User: The target is the hypervirulence associated protein TUDOR domain-containing protein from Alphaproteobacteria.

Target sequence: MTTPYETGTRVEWDWGRGTAQGFITETFTQPVARTLKGAHVKRNASDDNPAYLIRHDSGSDVLKSHSELREA

Starting antibody Fv, numbered sequentially along each chain: VH: EVTLKESGPALVKPTQTLTLTCTFSGFSSSTSIMNAGWIRQPPGKALEWLANIYFSDDKDYNPSLKNRLTISKDTSKNQVVLTMTNMDPVDTATYYCARIHNNILDVWGQGTMVTVSS VL: DIQMTQSPSSLSASVGDRVTITCLASEDIWTGLAWYQQKPGKAPKLLIYAASKLQSGVPSRFSGSGSGTDYTLTISSLQPEDFATYYCQQYLDEAWTFGGGTKVEIK

Backbone model:
């Protein structure tokens, strides 16, 4: 049972040897793909594992599943 | 709950530029994330998609109207703005803004009727 | 862009009838399709997304199905409040398009 994060929620995820932070800009509960910085990124979003477009603190956008995130 | 409201002129003369504003209200977080689209409907006719704007500032336009449309946002006012140039009587319609969520239009404004006539 | 052909353009039915509305896409839209209900003088309301997923708060008598180019909205037992116009809309690519609408009138 998964409650999706609202847009604007600050989240954190593992990145390299550390962590990254950003805020949610779009929410998906259906499959989604995006081309981000020249890379084709897919997430098989569902009600049980939503996906999100996130504005990283550096200003770039990333696509992540709910299971990859925690609230910051 | 998020709500949207359209505002702008009810009457526009042919060749003039139409400017419509969509105001978002009811954000539950301190960060105002706006993902919005504009749709129009001539009286008695079908819905026609016009444009989308996202928080990323990505924009998509109806290809048949792209040269006439500009979509923008003013984050400080929680507003999304649509500009349509060279208005013609065939552009008479109710204009709606709607929130994009999960790639779909899940919350709509009430619409604003725009009449284009001499 | 992708064209959506909706049929029928209108229909008349009795309360309790099963109503079926179809949408044909000019190319495969990979279930990237929504259905909207619009009552006279009101803004459209989202019913179905991803071809078959019911939006929260929408009665279970509404269902969607289809894949590829052929999609269907079904109302299993028509109610008086279902008197409305219904639109399909594809959102597969950046140029979104609506169908022409189906007006459902209660006999």
């Amino acid at each position: 049972m998964t409650t999706p994060y609202e847009t604007g929620t600050r989240v954190e995820w593992d990145w390299g040897r550390g962590t990254a932070q950003g805020f949610i800009t779009e929410t998906f509960t259906q499959p989604v793909a995006r081309t981000l910085k020249g890379a084709h990124v897919k997430r098989n979003a569902s009600d049980d594992n939503p996906a999100y477009l996130i504005r990283h603190d550096s200003g770039s956008d990333v696509l992540k599943s709910h299971s990859e995130l925690r609230e910051a | 709950e998020v709500t949207l409201k359209e505002s702008g002129p009810a009457l526009v003369k042919p060749t003039q530029t139409l400017t419509l504003t969509c105001t978002f209200s009811g954000f539950s977080s301190s960060t105002s994330i706006m993902n919005a689209g504009w749709i129009r409907q001539p009286p008695g006719k079908a819905l026609e998609w016009l444009a989308n704007i996202y928080f990323s500032d990505d924009k998509d336009y109806n290809p048949s109207l792209k040269n006439r449309l500009t979509i923008s946002k003013d984050t400080s006012k929680n507003q999304v703005v649509l500009t349509m140039t060279n208005m013609d009587p065939v552009d008479t319609a109710t204009y709606y803004c709607a929130r994009i969520h999960n790639n779909i239009l899940d919350v709509w404004g009430q619409g604003t009727m725009v009449t284009v006539s001499s | 862009d992708i064209q959506m052909t909706q049929s029928p353009s209108s229909l008349s039915a009795s309360v309790g009838d099963r109503v079926t509305i179809t949408c044909l896409a000019s190319e495969d839209i990979w279930t990237g399709l929504a259905w909207y209900q619009q009552k006279p003088g009101k803004a459209p309301k989202l019913l179905i997304y991803a071809a078959s997923k019911l939006q929260s708060g929408v009665p279970s008598r509404f269902s969607g199905s289809g894949s590829g180019t052929d999609y269907t909205l079904t109302i299993s037992s028509l109610q008086p409040e279902d008197f409305a116009t219904y639109y399909c809309q594809q959102y597969l690519d950046e140029a979104w398009t609506f169908g022409g609408g189906t007006k459902v009138e209660i006999k």

All structures and binding effects here are computed, not measured.

For the first trial, tell me what heavy-chain N103Y does to affinity for the target.

Advisor: It sharply lowers predicted affinity. In CDR-H3, the asparagine rests against target F28 and hydrogen-bonds to target R34. With tyrosine, no reliable binding pose emerges, perhaps because the ring is too large for this site.

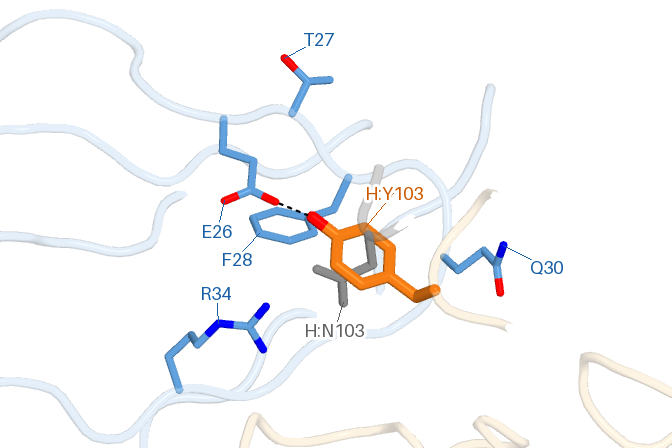
Heavy-chain N103Y, with the old side chain gray, the new one orange, and target residues, including F28 and R34, blue. Here and below, any dashes link polar atoms that lie close in one sampled model; the text goes by what most predictions agree on, which may be fewer bonds.

User: Does light-chain A50Q strengthen binding to the target?

Advisor: No, predicted binding gets weaker. This CDR-L2 alanine sits against target Q30. The glutamine variant cannot be placed with confidence, which may reflect limited room for a long side chain.

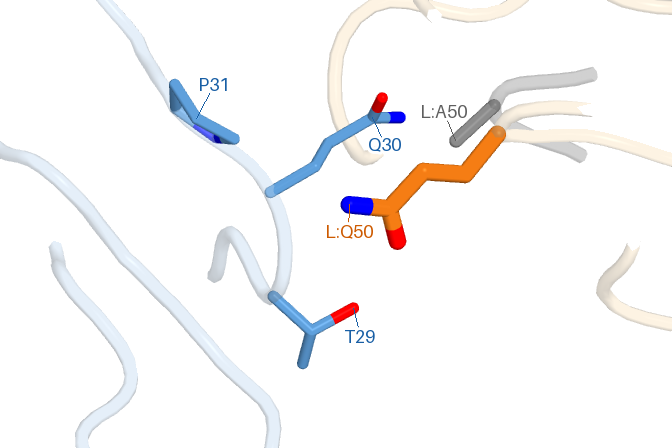
Light-chain A50Q with target T29, Q30 and P31.

User: Judge the heavy-chain F55W variant: does binding drop?

Advisor: Yes, it is predicted to drop. The CDR-H2 phenylalanine lies against target F23, T25 and R55. Tryptophan gives up target F23 and hydrogen-bonds to target E26. The antibody also shifts, gaining contacts with target E26 and R34 while heavy-chain I33 leaves target T7, F23 and T25. The gains apparently fall short of the cost.

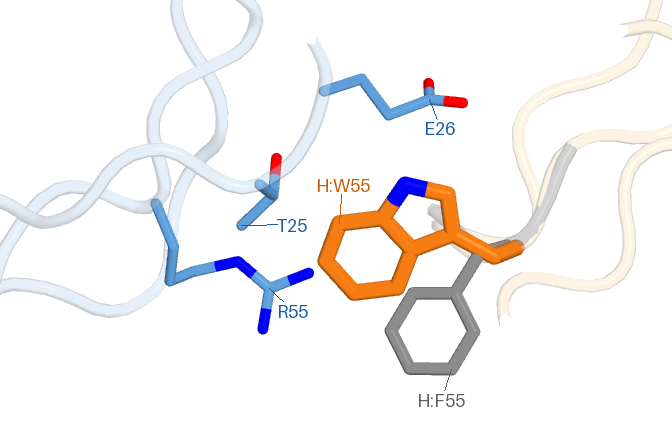
Heavy-chain F55W with target T25, E26 and R55, the old antibody overlaid on the new pose.

User: Would heavy-chain N102E/light-chain Y49Q bind any differently from the parent sequence?

Advisor: Yes, far more weakly in the prediction, with no dependable pose. Heavy-chain N102 in CDR-H3 hydrogen-bonds with target T27, T29 and Q30, whereas light-chain Y49 in the framework only grazes the target. Disrupting the asparagine's network is the likelier cause, but neither mutation is isolated.

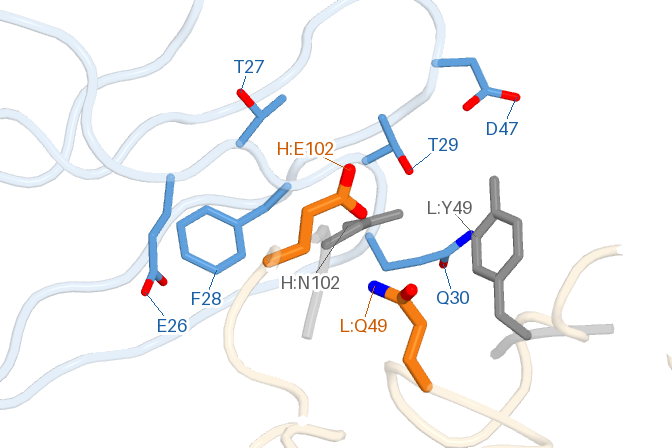
Heavy-chain N102E/light-chain Y49Q with target T27, T29, Q30 and D47.

User: Tell me what heavy-chain S56Y does to affinity.

Advisor: It lowers computed affinity. The CDR-H2 serine just brushes target R55 and D61. Tyrosine presses against target L53 and D61, and the antibody shifts much as it does with heavy-chain F55W. The ring may be too bulky here despite its added contact.

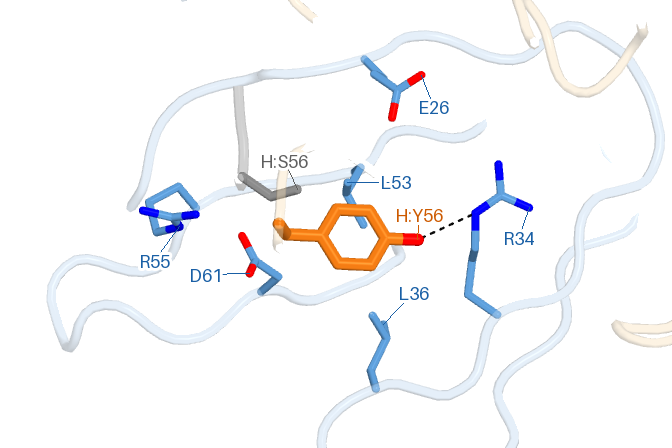
Heavy-chain S56Y with target L53, R55 and D61.

User: Does heavy-chain D60A/light-chain A50N strengthen binding?

Advisor: Yes, it strengthens predicted binding and becomes the parent sequence. Heavy-chain position 60 in CDR-H2 has no lasting target contact either way, and light-chain N50 lies against target Q30 as alanine does.

The pose shifts: heavy-chain N35 hydrogen-bonds to target E26, heavy-chain Y54 meets target R34, and heavy-chain N103 bonds to the target P31 backbone, while heavy-chain I33 loses its original contacts. The same rearrangement accompanies heavy-chain S56Y, so it cannot alone explain the gain, and neither mutation can take sole credit.

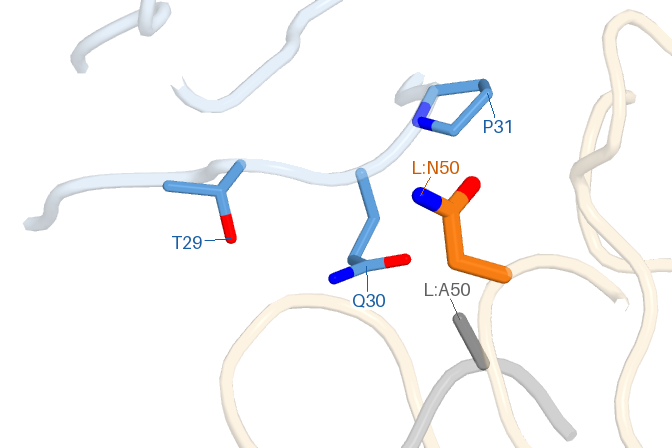
Light-chain A50N with target T29, Q30 and P31.

User: Judge heavy-chain N35S/D58Y: does binding drop?

Advisor: Yes, modelled binding drops steeply. In CDR-H1, the shorter serine loses asparagine's hydrogen bond to target E26. In CDR-H2, tyrosine replaces a marginal contact with packing against target R34 and L36 and a bond to the target T35 backbone. The lost bond may outweigh these gains, though either mutation could be responsible.

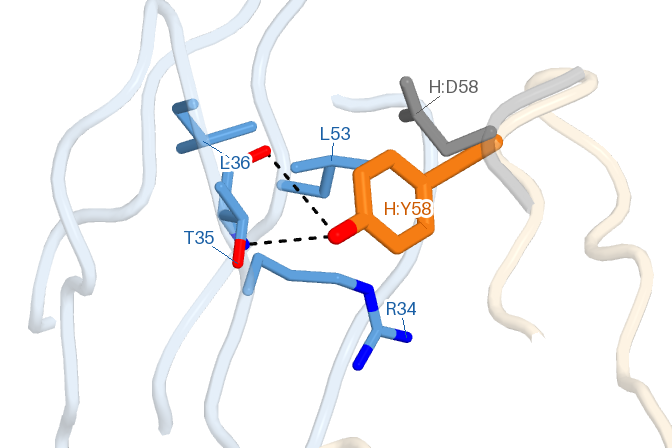
Heavy-chain D58Y with target R34, T35 and L36, the old antibody overlaid on the new pose.

User: Would heavy-chain D106Q/light-chain Y91S bind any differently from the parent sequence?

Advisor: Yes, it is predicted to bind more strongly, and both mutations carry forward. Heavy-chain position 106 in CDR-H3 makes no steady contact before or after. In CDR-L3, serine gives up tyrosine's packing and hydrogen bond with target Q30. That glutamine now bonds to the backbones of heavy-chain N103 and light-chain N50 and touches heavy-chain I104. Removing the ring may let it settle between the chains, although the trial does not separate the two mutations.

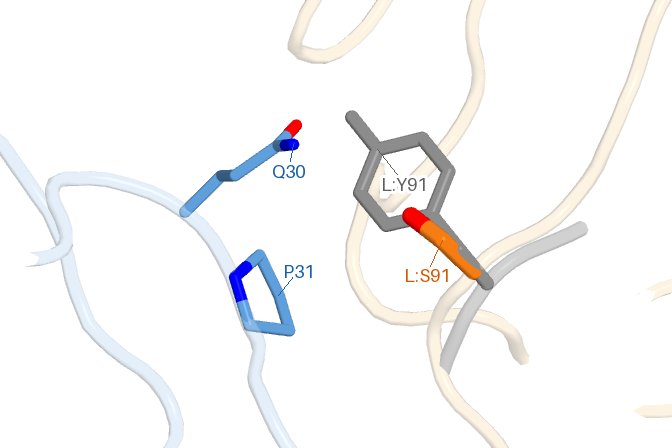
Light-chain Y91S with target Q30 and P31.

User: Tell me what light-chain K53H/E94Y does to affinity.

Advisor: It leaves predicted affinity about the same, so the parent sequence stays. In CDR-L2, lysine's salt bridge to target D47 becomes a hydrogen bond from histidine. In CDR-L3, glutamate contacts target A33, R34, T35 and H40, while tyrosine keeps only the last. New contacts may compensate: heavy-chain D58 bonds to the target T35 backbone, and light-chain D93 forms a salt bridge with target K42.

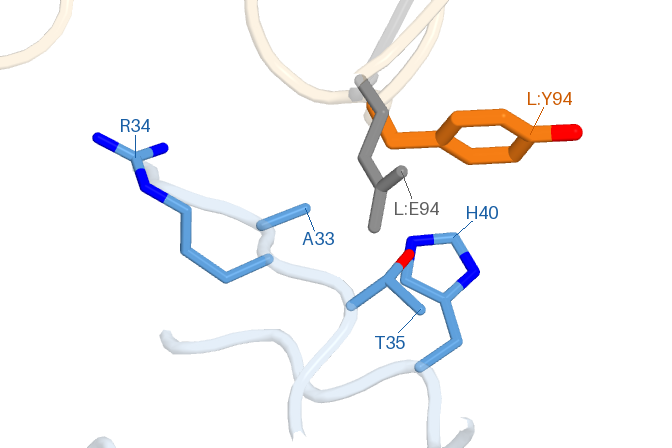
Light-chain E94Y with target A33, R34, T35 and H40.

User: Does heavy-chain Y54Q strengthen binding?

Advisor: No, computed binding gets much weaker. The CDR-H2 tyrosine lies against target R34, which glutamine hardly reaches. The bond from heavy-chain N35 to target E26 also disappears, and a new salt bridge from light-chain E94 to target R34 does not rescue the variant. A flat aromatic face probably suits the arginine and steadies neighbouring contacts.

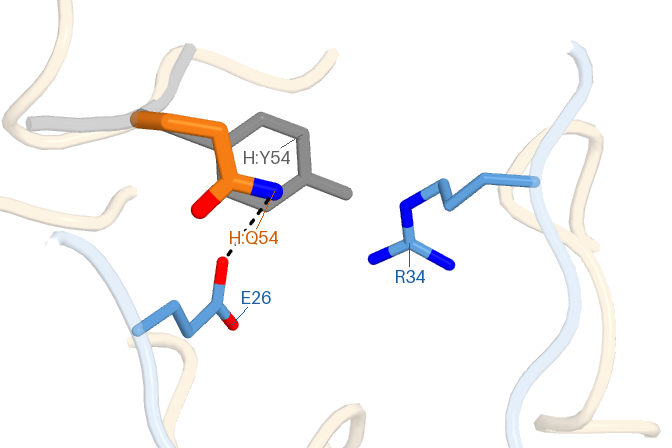
Heavy-chain Y54Q with target E26 and R34, the old antibody overlaid on the new pose.

User: Judge light-chain W30M/N50D: does binding drop?

Advisor: Yes, a large drop is predicted. The CDR-L1 tryptophan covers target P31 and N44, and methionine loses the proline. Aspartate still touches target Q30, but without the backbone hydrogen bond that asparagine has. Both losing ring-to-proline packing and placing a charge against the glutamine could be costly.

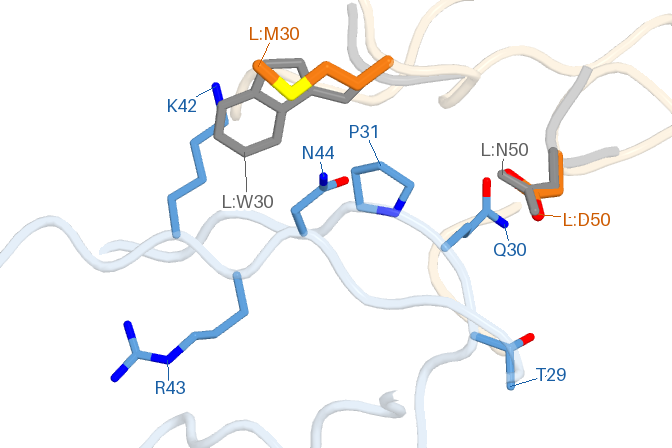
Light-chain W30M/N50D with target Q30, P31 and N44.

User: Would light-chain E94Y alone bind any differently from the parent sequence?

Advisor: No, essentially no differently in the prediction, and it is not kept. Tyrosine again retains only target H40, losing glutamate's other packing and its hydrogen bonds to target T35. Ring contact with the histidine might offset those losses.

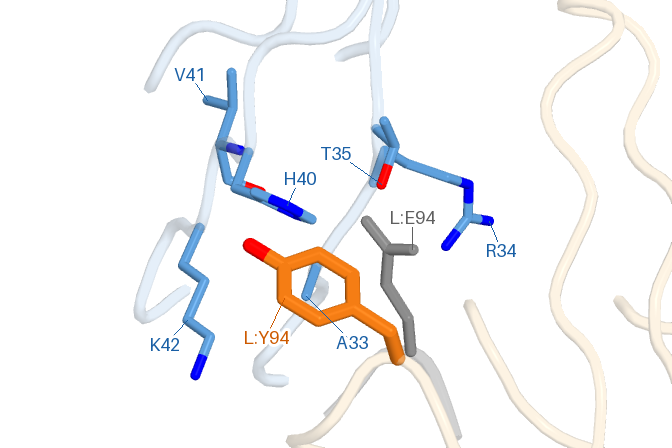
Light-chain E94Y with target T35, H40 and K42.

User: Tell me what heavy-chain N103V does to affinity.

Advisor: It lowers expected affinity. Valine preserves packing against target F28 and V32 but loses the hydrogen bonds to target Q30 and the target P31 backbone. Neighbouring heavy-chain N102 also loses its bond to the target T29 backbone. Together with the tyrosine result, this suggests the site needs a compact polar residue.

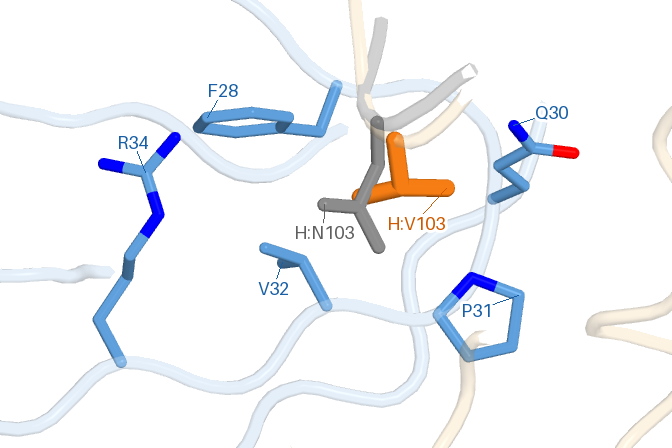
Heavy-chain N103V with target F28, Q30, P31 and V32.

User: Does light-chain E94M strengthen binding?

Advisor: No, predicted binding weakens. Methionine still touches target A33, R34 and H40 but lacks glutamate's hydrogen bonds to target T35. Tyrosine loses those too without a penalty, so they are not the whole explanation. Perhaps a flexible chain compensates less well than a ring.

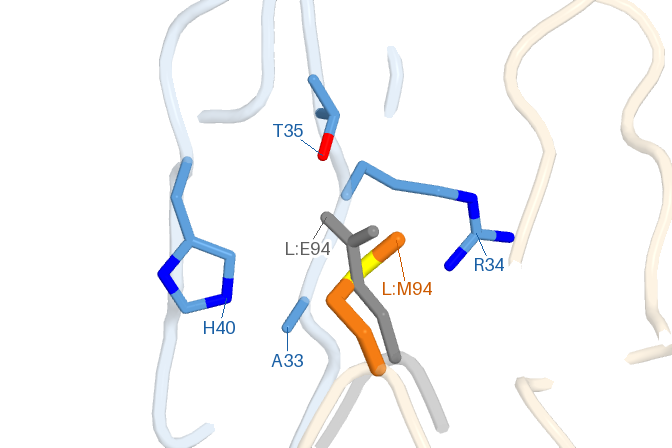
Light-chain E94M with target A33, R34, T35 and H40.

User: Judge heavy-chain S56T: does binding drop?

Advisor: No, modelled binding climbs, and this becomes the parent sequence. Both residues rest against target D61, but with threonine, neighbouring heavy-chain F55 gains contact with target E26 and L53. The extra methyl group may steady the loop without tyrosine's bulk.

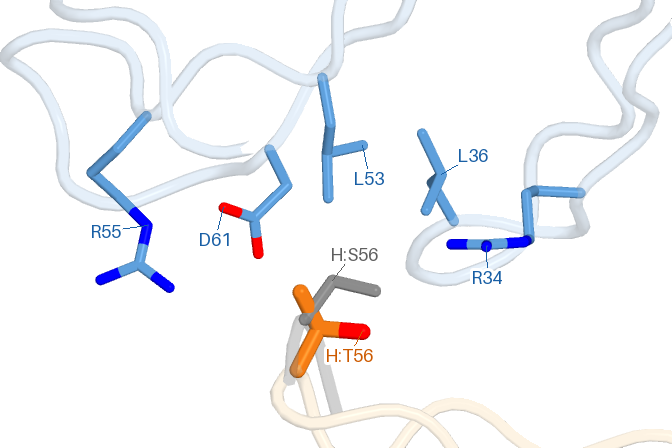
Heavy-chain S56T with target L53, R55 and D61.

User: Would light-chain I29W/S91A bind any differently from the parent sequence?

Advisor: Yes, it is expected to bind more weakly. The CDR-L1 isoleucine skims target P31, whereas tryptophan reaches target K42. Alanine gives up serine's faint contact with target Q30. Elsewhere, contacts form with target R43 and T29, while light-chain E94 leaves target A33. These changes do not clearly explain the decline.

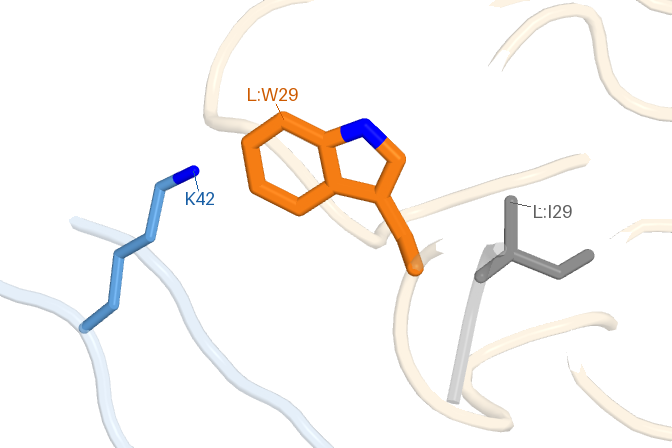
Light-chain I29W with target K42.

User: Tell me what heavy-chain I33G/D58Y does to affinity.

Advisor: It lowers predicted affinity. In CDR-H1, glycine removes isoleucine's packing against target E26 and may loosen the loop. Tyrosine removes a negative charge near target D61 and exchanges target L36 for target R34 and the T35 backbone. Heavy-chain F55 and T56 lose target L53 and D61, respectively. Heavy-chain D58Y is not tried alone, so its own effect stays unknown.

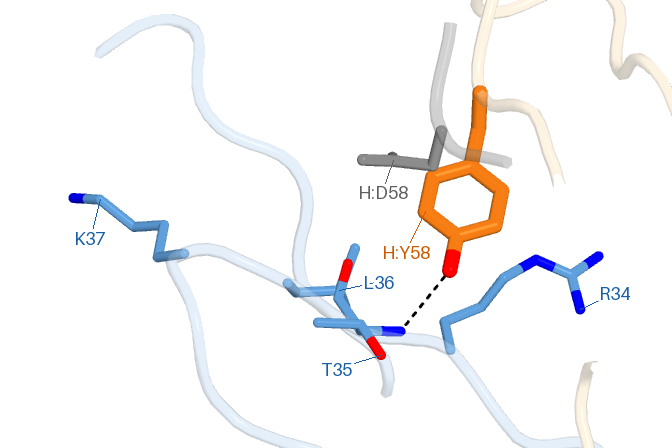
Heavy-chain D58Y with target R34, T35 and L36.

User: Which design is best overall?

Advisor: The one carrying heavy-chain S56T/D60A/D106Q and light-chain A50N/Y91S. It is predicted to bind far better than the starting antibody, with a confidently modelled interface.

Final sequence: VH: EVTLKESGPALVKPTQTLTLTCTFSGFSSSTSIMNAGWIRQPPGKALEWLANIYFTDDKAYNPSLKNRLTISKDTSKNQVVLTMTNMDPVDTATYYCARIHNNILQVWGQGTMVTVSS VL: DIQMTQSPSSLSASVGDRVTITCLASEDIWTGLAWYQQKPGKAPKLLIYNASKLQSGVPSRFSGSGSGTDYTLTISSLQPEDFATYYCQQSLDEAWTFGGGTKVEIK

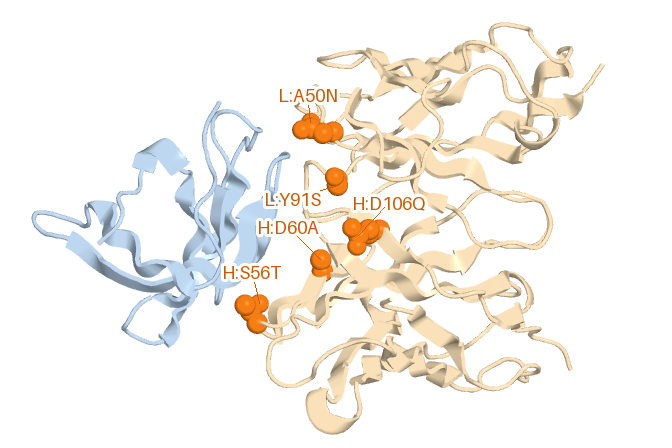
The final complex, with the target pale blue, the antibody pale orange and the side chains that differ from the start as orange spheres.

User: What does this target want from a binder?

Advisor: The predictions favor compact polar residues around target F28 to V32. Heavy-chain N102 and N103 and light-chain N50 supply hydrogen bonds there, all three engaging target Q30 through their backbones. Heavy-chain I104 adds packing, and light-chain S91 appears to leave room.

Around that centre, they favor aromatics: heavy-chain Y54 against target R34, heavy-chain F55 against target T25, E26 and L53, and probably light-chain W30 against target P31. Threonine suits heavy-chain position 56. Heavy-chain I33 and N35 hold target E26, and light-chain K53 pairs with target D47. Near target H40, light-chain position 94 accepts glutamate or tyrosine better than methionine.

The predictions argue against extra bulk at heavy-chain 55 or 103, a ring at heavy-chain 56, removing the ring at heavy-chain 54, a nonpolar residue at heavy-chain 103, and a long, or possibly an acidic, residue at light-chain 50.